The target is an OmpR/PhoB-type domain-containing protein from Serratia.

Target sequence: MGKRTLHGYRIGCDIYVDIRHKCLVYKVSDKDKEASGIKVVHLRKTMMQLLIYILDNAQQHIIQDEDIMLNVWDAQGLCSSRQRLWQVINTLTQKLCAFGIPAHFIVRVRAQGYIVDKEIITLIYGEKM

Starting nanobody, numbered sequentially along its chain: QVQLQESGGGLVQAGGSLKLSCTASGLTSNTIVMGWFRQIARKKREFVASIILRVGLTNYLDSVKGRFIISRDDAKNTLYLQMNSLKPEDTAVYYCAAIVVSEDGGRFRNYEYWGQGTQVTVSS

Backbone model:
Amino acid sequence: MGKRTLHGYRIGCDIYVDIRHKCLVYKVSDKDKEASGIKVVHLRKTMMQLLIYILDNAQQHIIQDEDIMLNVWDAQGLCSSRQRLWQVINTLTQKLCAFGIPAHFIVRVRAQGYIVDKEIITLIYGEKM
Amino acid sequence: QVQLQESGGGLVQAGGSLKLSCTASGLTSNTIVMGWFRQIARKKREFVASIILRVGLTNYLDSVKGRFIISRDDAKNTLYLQMNSLKPEDTAVYYCAAIVVSEDGGRFRNYEYWGQGTQVTVSS
Repeated sequence: MGKRTLHGYRIGCDIYVDIRHKCLVYKVSDKDKEASGIKVVHLRKTMMQLLIYILDNAQQHIIQDEDIMLNVWDAQGLCSSRQRLWQVINTLTQKLCAFGIPAHFIVRVRAQGYIVDKEIITLIYGEKM
Repeated sequence: QVQLQESGGGLVQAGGSLKLSCTASGLTSNTIVMGWFRQIARKKREFVASIILRVGLTNYLDSVKGRFIISRDDAKNTLYLQMNSLKPEDTAVYYCAAIVVSEDGGRFRNYEYWGQGTQVTVSS
């Protein structure tokens, strides 16, 4: 039996985050549109990398600003700042809210970093065989 | 690219069962989701079931939960819909569909590839 590989995360009931394809798969429930079932959306590259990093580190008490900037920006050869991080987190939160995730899913801790509501995150593994 | 062909439709009595097949060609690792839709005459196409291929996560229309089972055979590139406890309101043309993503993100993706459909008729 081979080792299990983490393929993605589920946020709440309706959102699957696909690590390999860097996309969100979500159930469409729309009063003024026909139910098309499932939709796939891509976020901008850095925002998607930020989301995946936060989900992967959700078990930490506080995910530190410096660690986020290092792993999402600096390690990718990009310039970072706390202001840029704050802007991308705010936009990400707004997009997640549009998909039905509460605004308090990612919460700022002043001068330190962010706390994530790990209680609505589920790790999704694929079967190797 | 992706080509889909349904089969297995037919006439069945209420309470009976049918198993639909969707044979797929041109699938790649970028084929993320496959699903089944149905269309009753003069109505919009309705979602029935979906599966996220790589991880096996499924979703169902509420009215078919517990009666219909989506599954796949990766070796045969075939998607299935096992339909049990069929009711006259399940009468429709059933379509197989797929969502494929590109490596360039930032776009909204929906089902882009569709089969020709297979008729399911459930008599009372």

All structures and binding effects described here are computed, and none is measured.

## Mutant 1: L57G/N59S/S102R/G105S

The starting binder, which is the current lead, has no reliable pose, so its contacts are unknown. The predicted effect of L57G/N59S/S102R/G105S, in CDR2 and CDR3, on binding is negative. The mutant also lacks a settled pose, leaving the loss unexplained.

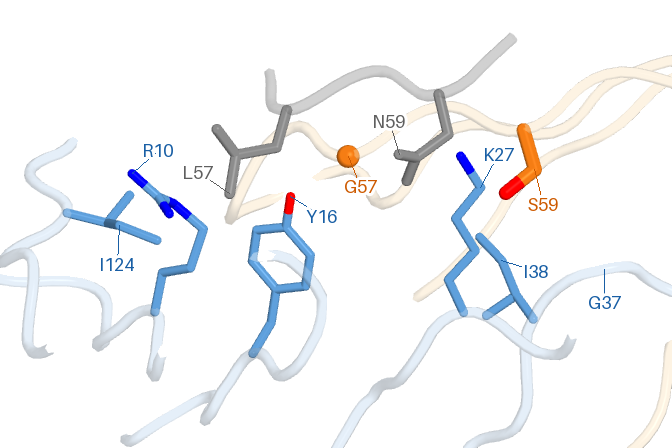
L57G and N59S near target Y16, K27 and I38, with old side chains gray, new ones orange and target residues blue. Here and below, any dashes link polar atoms that lie close in one sampled model; the text goes by what most predictions agree on, which may be fewer bonds.

## Mutant 2: S29T/R107S

For S29T/R107S, in CDR1 and CDR3, the model expects binding to hold. T29 makes a backbone hydrogen bond to target H21, and S107 pairs with the backbone of target H42. These bonds bring no evident advantage, and the changes are not kept.

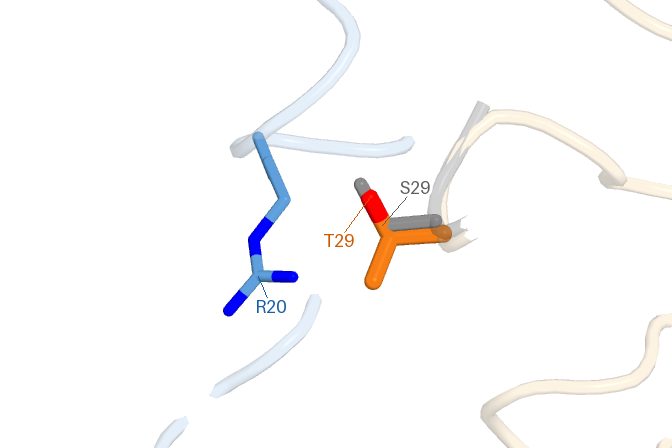
S29T beside target R20.

## Mutant 3: I32V

If CDR1 loses a methyl group through I32V, predicted binding goes down. No dependable pose emerges to show why.

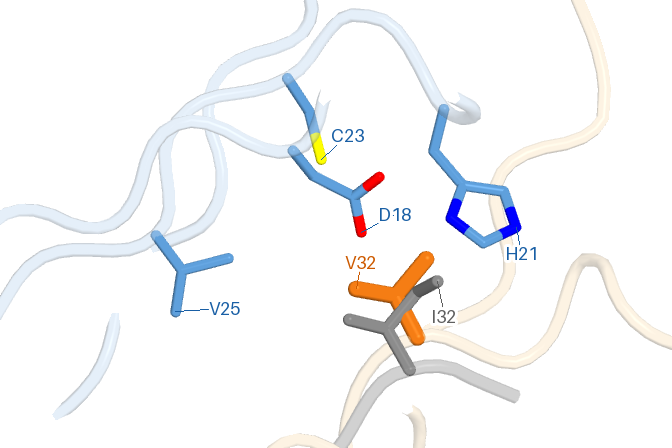
I32V with target D18, H21, C23 and V25.

## Mutant 4: N30S/V55N/R109I/Y111W

N30S/V55N/R109I/Y111W alters all three CDRs, and what it produces in the model is weaker binding. The binder's placement stays uncertain, and no single change can be blamed.

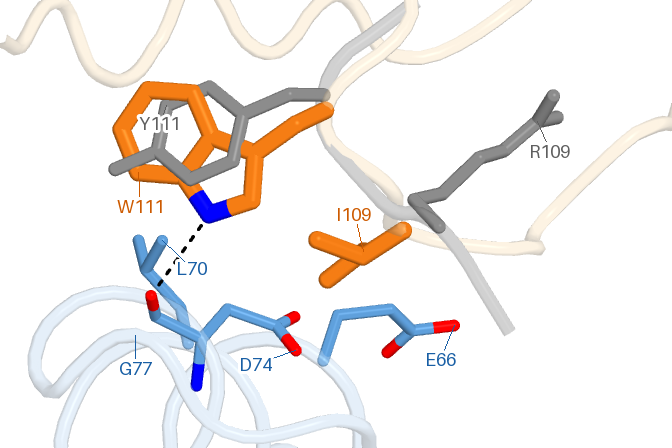
R109I and Y111W near target E66, L70 and D74, with the old binder laid onto the new pose.

## Mutant 5: R54K

R54K exchanges one positive side chain for another in CDR2. Its predicted effect on binding is negative, with no trustworthy contacts to explain it. The starting binder remains the current lead.

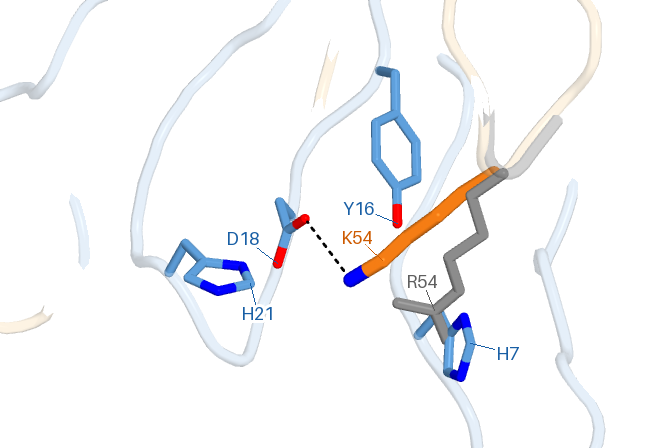
R54K near target H7, Y16 and D18, with the old binder laid onto the new pose.

## Mutant 6: I32V/L53I/R54S/L57Q

For I32V/L53I/R54S/L57Q, which joins one CDR1 change to three in CDR2, the model expects binding to rise. This mutant becomes the current lead.

A defined pose now appears. V32 rests against target H21 and C23, S54 hydrogen-bonds to target D18 and makes a backbone bond to H7, and Q57 lies against target Y16 and hydrogen-bonds to it. I53 has no consistent partner. Since I32V alone is unfavorable, the gain probably depends on the CDR2 changes, perhaps because serine fits where arginine and lysine are too long.

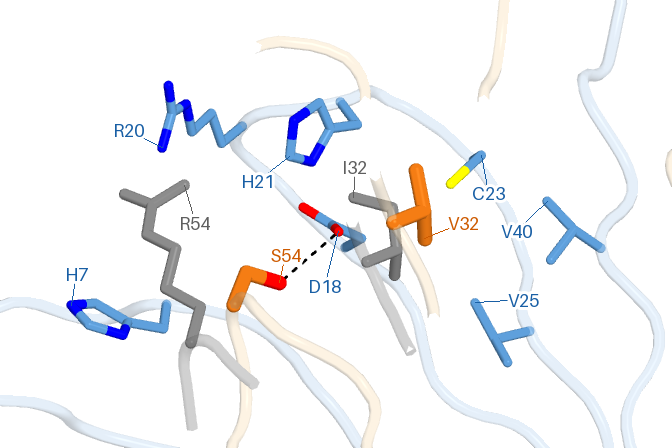
I32V and R54S with target H7, D18, H21 and C23.

## Mutant 7: R109G/Y111F

In CDR3, R109 contacts target V40 and pairs with its backbone, while Y111 lies against target S36. If R109G/Y111F is made, predicted binding stays put, and the current lead stands.

G109 keeps the backbone bond and F111 keeps the S36 contact, suggesting that the arginine side chain and tyrosine hydroxyl are dispensable. Elsewhere, S54 gains a hydrogen bond to target H21, while V101 and G106 lose their interactions with target H21 and H42, respectively.

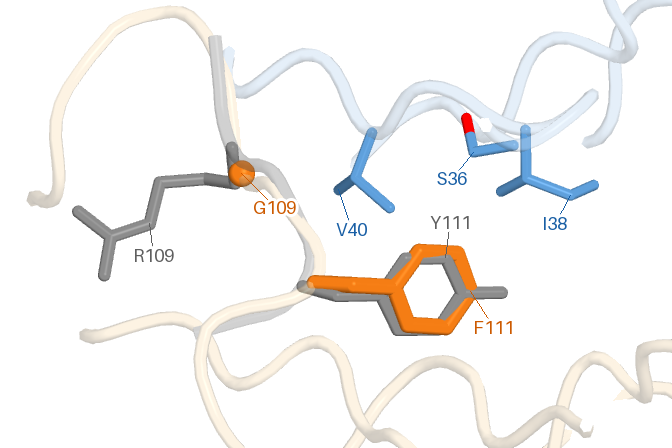
R109G and Y111F with target S36, I38 and V40.

## Mutant 8: N110Y

N110 in CDR3 only grazes target K39. What N110Y produces is weaker predicted binding. The pose becomes uncertain, possibly because there is too little room here for a ring.

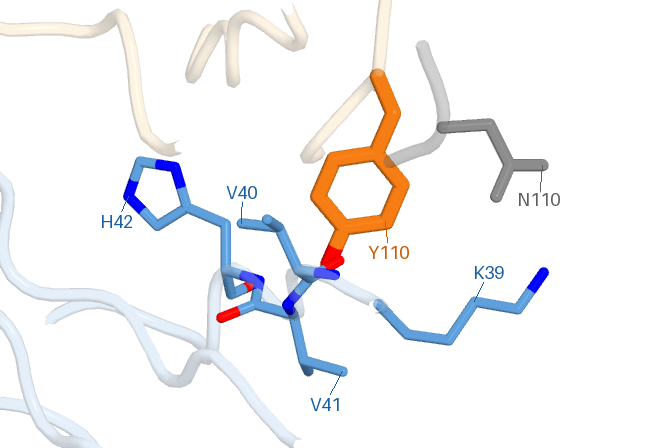
N110Y near target K39, V40 and H42, with the mutant laid onto the earlier pose.

## Mutant 9: I99S

I99 in CDR3 sits against target V40. The predicted effect of I99S on binding is strongly negative, and no reliable pose survives. A small polar side chain probably cannot replace the nonpolar surface that isoleucine offers the valine.

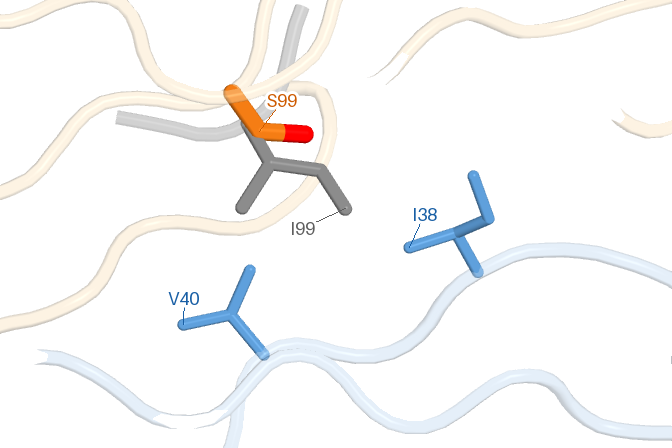
I99S with target I38 and V40.

## Mutant 10: V32N/I99A

Binder V32 contacts target H21 and C23, and I99 contacts target V40. For V32N/I99A, the model expects binding to fall sharply. The pose is again undefined. Both changes remove hydrophobic surface, a plausible cause, although their shares cannot be separated.

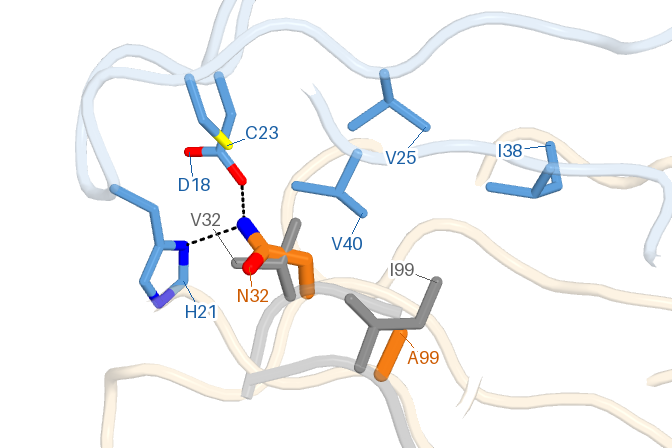
V32N and I99A with target H21, C23, I38 and V40.

## Mutant 11: T31K/N110S

T31 in CDR1 and N110 in CDR3 brush target H21 and K39, respectively. If T31K/N110S is made, predicted binding goes down steeply, and the binder has no settled placement. Such light contacts do not explain so large a loss.

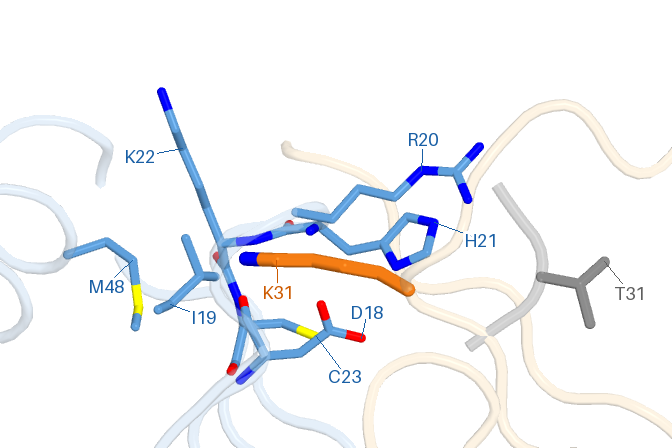
T31K near target R20, H21 and K22, with the mutant laid onto the earlier pose.

## Mutant 12: V32I/V101Y/S102T/F108I

Binder V32 and V101 both touch target H21, S102 makes a backbone hydrogen bond to target H42, and F108 lies against target Y26, K39 and V41. What V32I/V101Y/S102T/F108I produces is weaker modelled binding. No clear pose remains, perhaps because so many contacting side chains change shape together.

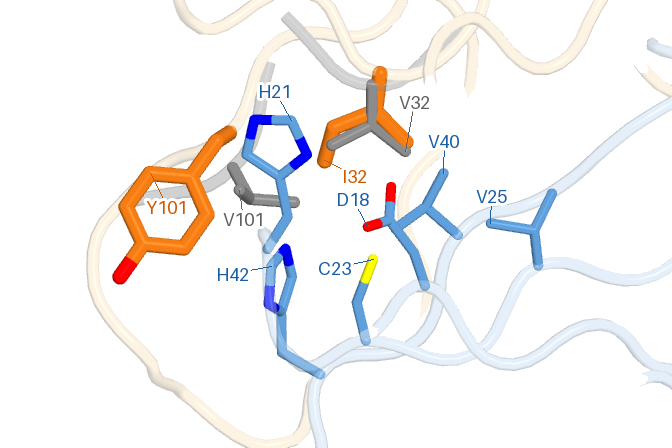
V32I and V101Y with target H21, C23 and H42.

## Mutant 13: T31S/G106P

T31 skims target H21, and G106 in CDR3 pairs with the backbone of target H42. The predicted effect of T31S/G106P on binding is neutral, so mutant 6 remains the current lead.

S31 keeps its light contact. Proline, which has no amide hydrogen, only grazes H42, and binder S102 also loses its bond to that residue. Binder R107 approaches the like charge of target K95. The contacts do not explain why these apparent costs are tolerated.

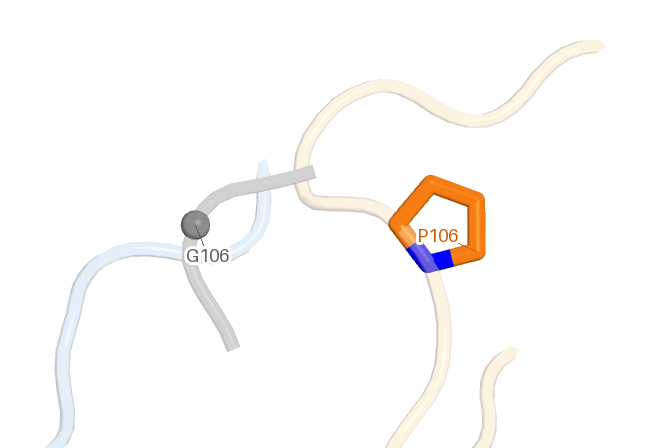
G106P, with the old binder laid onto the new pose.

## Mutant 14: I99F

I99F places an aromatic ring at the CDR3 position that contacts target V40. For this change, the model expects binding to rise, and the mutant becomes the current lead.

The pose shifts, and F99 settles against target I38. Binder S29 gains a hydrogen bond to target R20, while framework F47 gains contact with target K27 and a backbone bond to S36. The hydrogen bonds from S54 to target D18 and from Q57 to target Y16 are lost, as is the contact of V33 with target I38. The larger hydrophobic group appears to support a better overall fit.

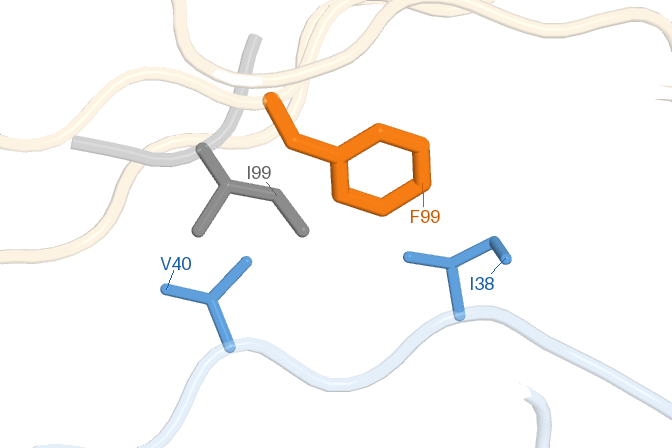
I99F with target I38 and V40.

## Mutant 15: N30T/V32L/S54T/F108L

In the current lead, V32 contacts target H21, which N30 only brushes. S54 grazes target H7 and Y16, and F108 rests on target K22 and H42. If N30T/V32L/S54T/F108L is made, predicted binding goes down.

L32 reaches target D18, H21, V25 and V40, but L108 keeps only H42, and both threonines remain peripheral. Binder S29 loses its bonds to target R20 and H21, and I52 leaves target V25. Wider contact at one position may thus come at the expense of others.

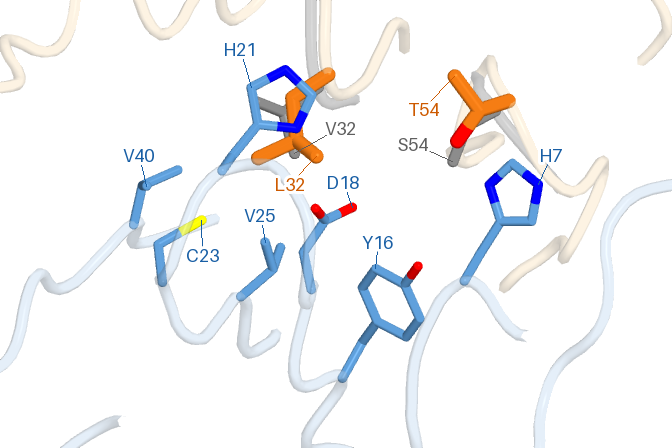
V32L and S54T with target H7, D18, H21 and V25.

## Mutant 16: V55F/N59K

In CDR2, V55 lies against target H7, Y16 and I124, and N59 hydrogen-bonds to target K27. What V55F/N59K produces is essentially unaltered predicted binding, and it is not carried forward.

F55 extends to target G8 and D18, and K59 forms a salt bridge with target D14 while touching K27 without the hydrogen bond. Binder S54 regains its bond to target D18, but S29 and F47 lose theirs to target R20 and S36. Gains and losses plausibly cancel.

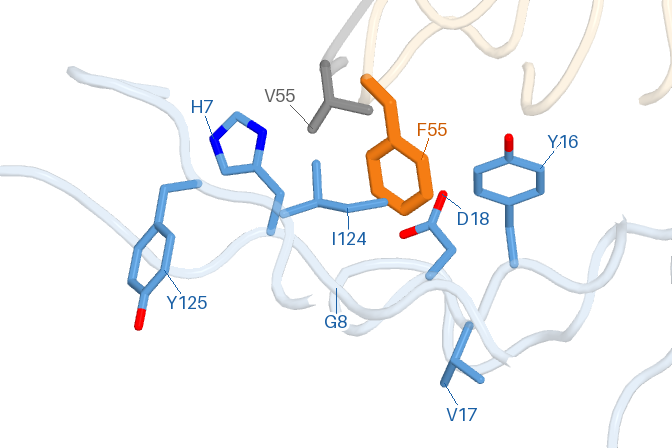
V55F with target H7, G8, Y16, D18 and I124.

## Mutant 17: F99V

Binder F99 rests on target I38. The predicted effect of F99V on binding is negative. The pose shifts, V99 contacts target V40 as isoleucine does in mutant 6, and the S29 and F47 interactions gained with phenylalanine disappear. Renewed contacts from binder S54, Q57 and S102 apparently do not compensate, suggesting that size matters here as well as hydrophobicity.

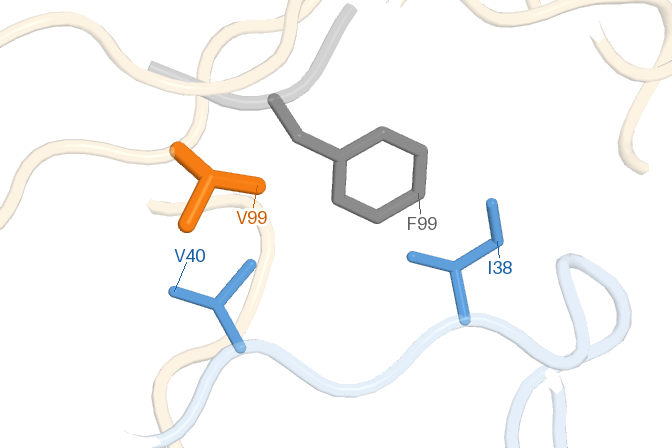
F99V with target I38 and V40.

## Mutant 18: Q57L/Y111D

Q57 in CDR2 only skims target R10, Y16 and I124, and Y111 in CDR3 has no stable partner. For Q57L/Y111D, the model expects binding to rise, and both changes are kept.

L57, the starting residue restored, lies against target Y16, whose ring suits a nonpolar neighbor. D111 makes no steady contact. Binder E103 gains a salt bridge with target K22, and F47 moves from target S36 to G37. Leucine packing is a plausible contributor, but neither change is tested alone.

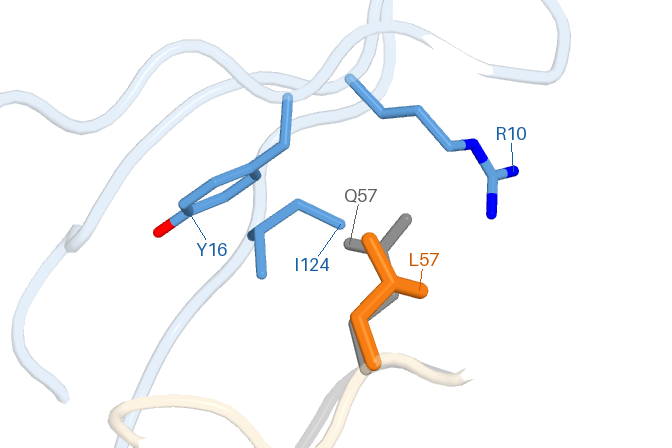
Q57L with target R10, Y16 and I124.

## The resulting design

Mutant 18 is the best design overall, with predicted binding far better than at the start. It differs from the starting binder by I32V/L53I/R54S/I99F/Y111D.

Final sequence: QVQLQESGGGLVQAGGSLKLSCTASGLTSNTVVMGWFRQIARKKREFVASIIISVGLTNYLDSVKGRFIISRDDAKNTLYLQMNSLKPEDTAVYYCAAFVVSEDGGRFRNDEYWGQGTQVTVSS

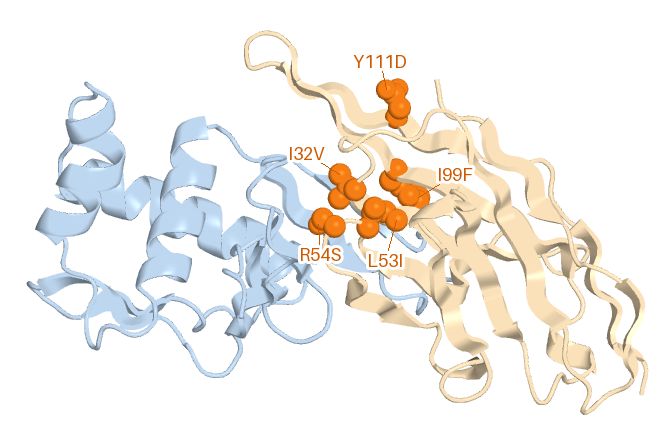
The final complex, with the target pale blue, the binder pale orange and side chains that differ from the start as orange spheres.

The predictions favor a binder that covers the target's strands with hydrophobic side chains. The clearest case is binder position 99, where phenylalanine outperforms isoleucine and valine and joins framework F37 and F47 around target I38. In CDR2, aliphatic I52, V55 and L57 gather on target Y16. Binder V32, against target H21 and C23, and a small residue at 54 are favored too, though only as part of a combination.

Polar contacts surround this core in the model. Binder S29 bonds to target R20 and H21, N59 and Y60 to target K27, and N110 to target V40 and H42. Binder K44 and E103 form salt bridges with target E34 and K22, respectively.

The predictions disfavor a small or polar residue at 99 and tyrosine at 110. Less certainly, because other changes accompany them, they also disfavor lysine at 31 and replacement of V32 or F108. They favor changes that improve the fit as a whole, since an added contact or salt bridge need not raise predicted binding.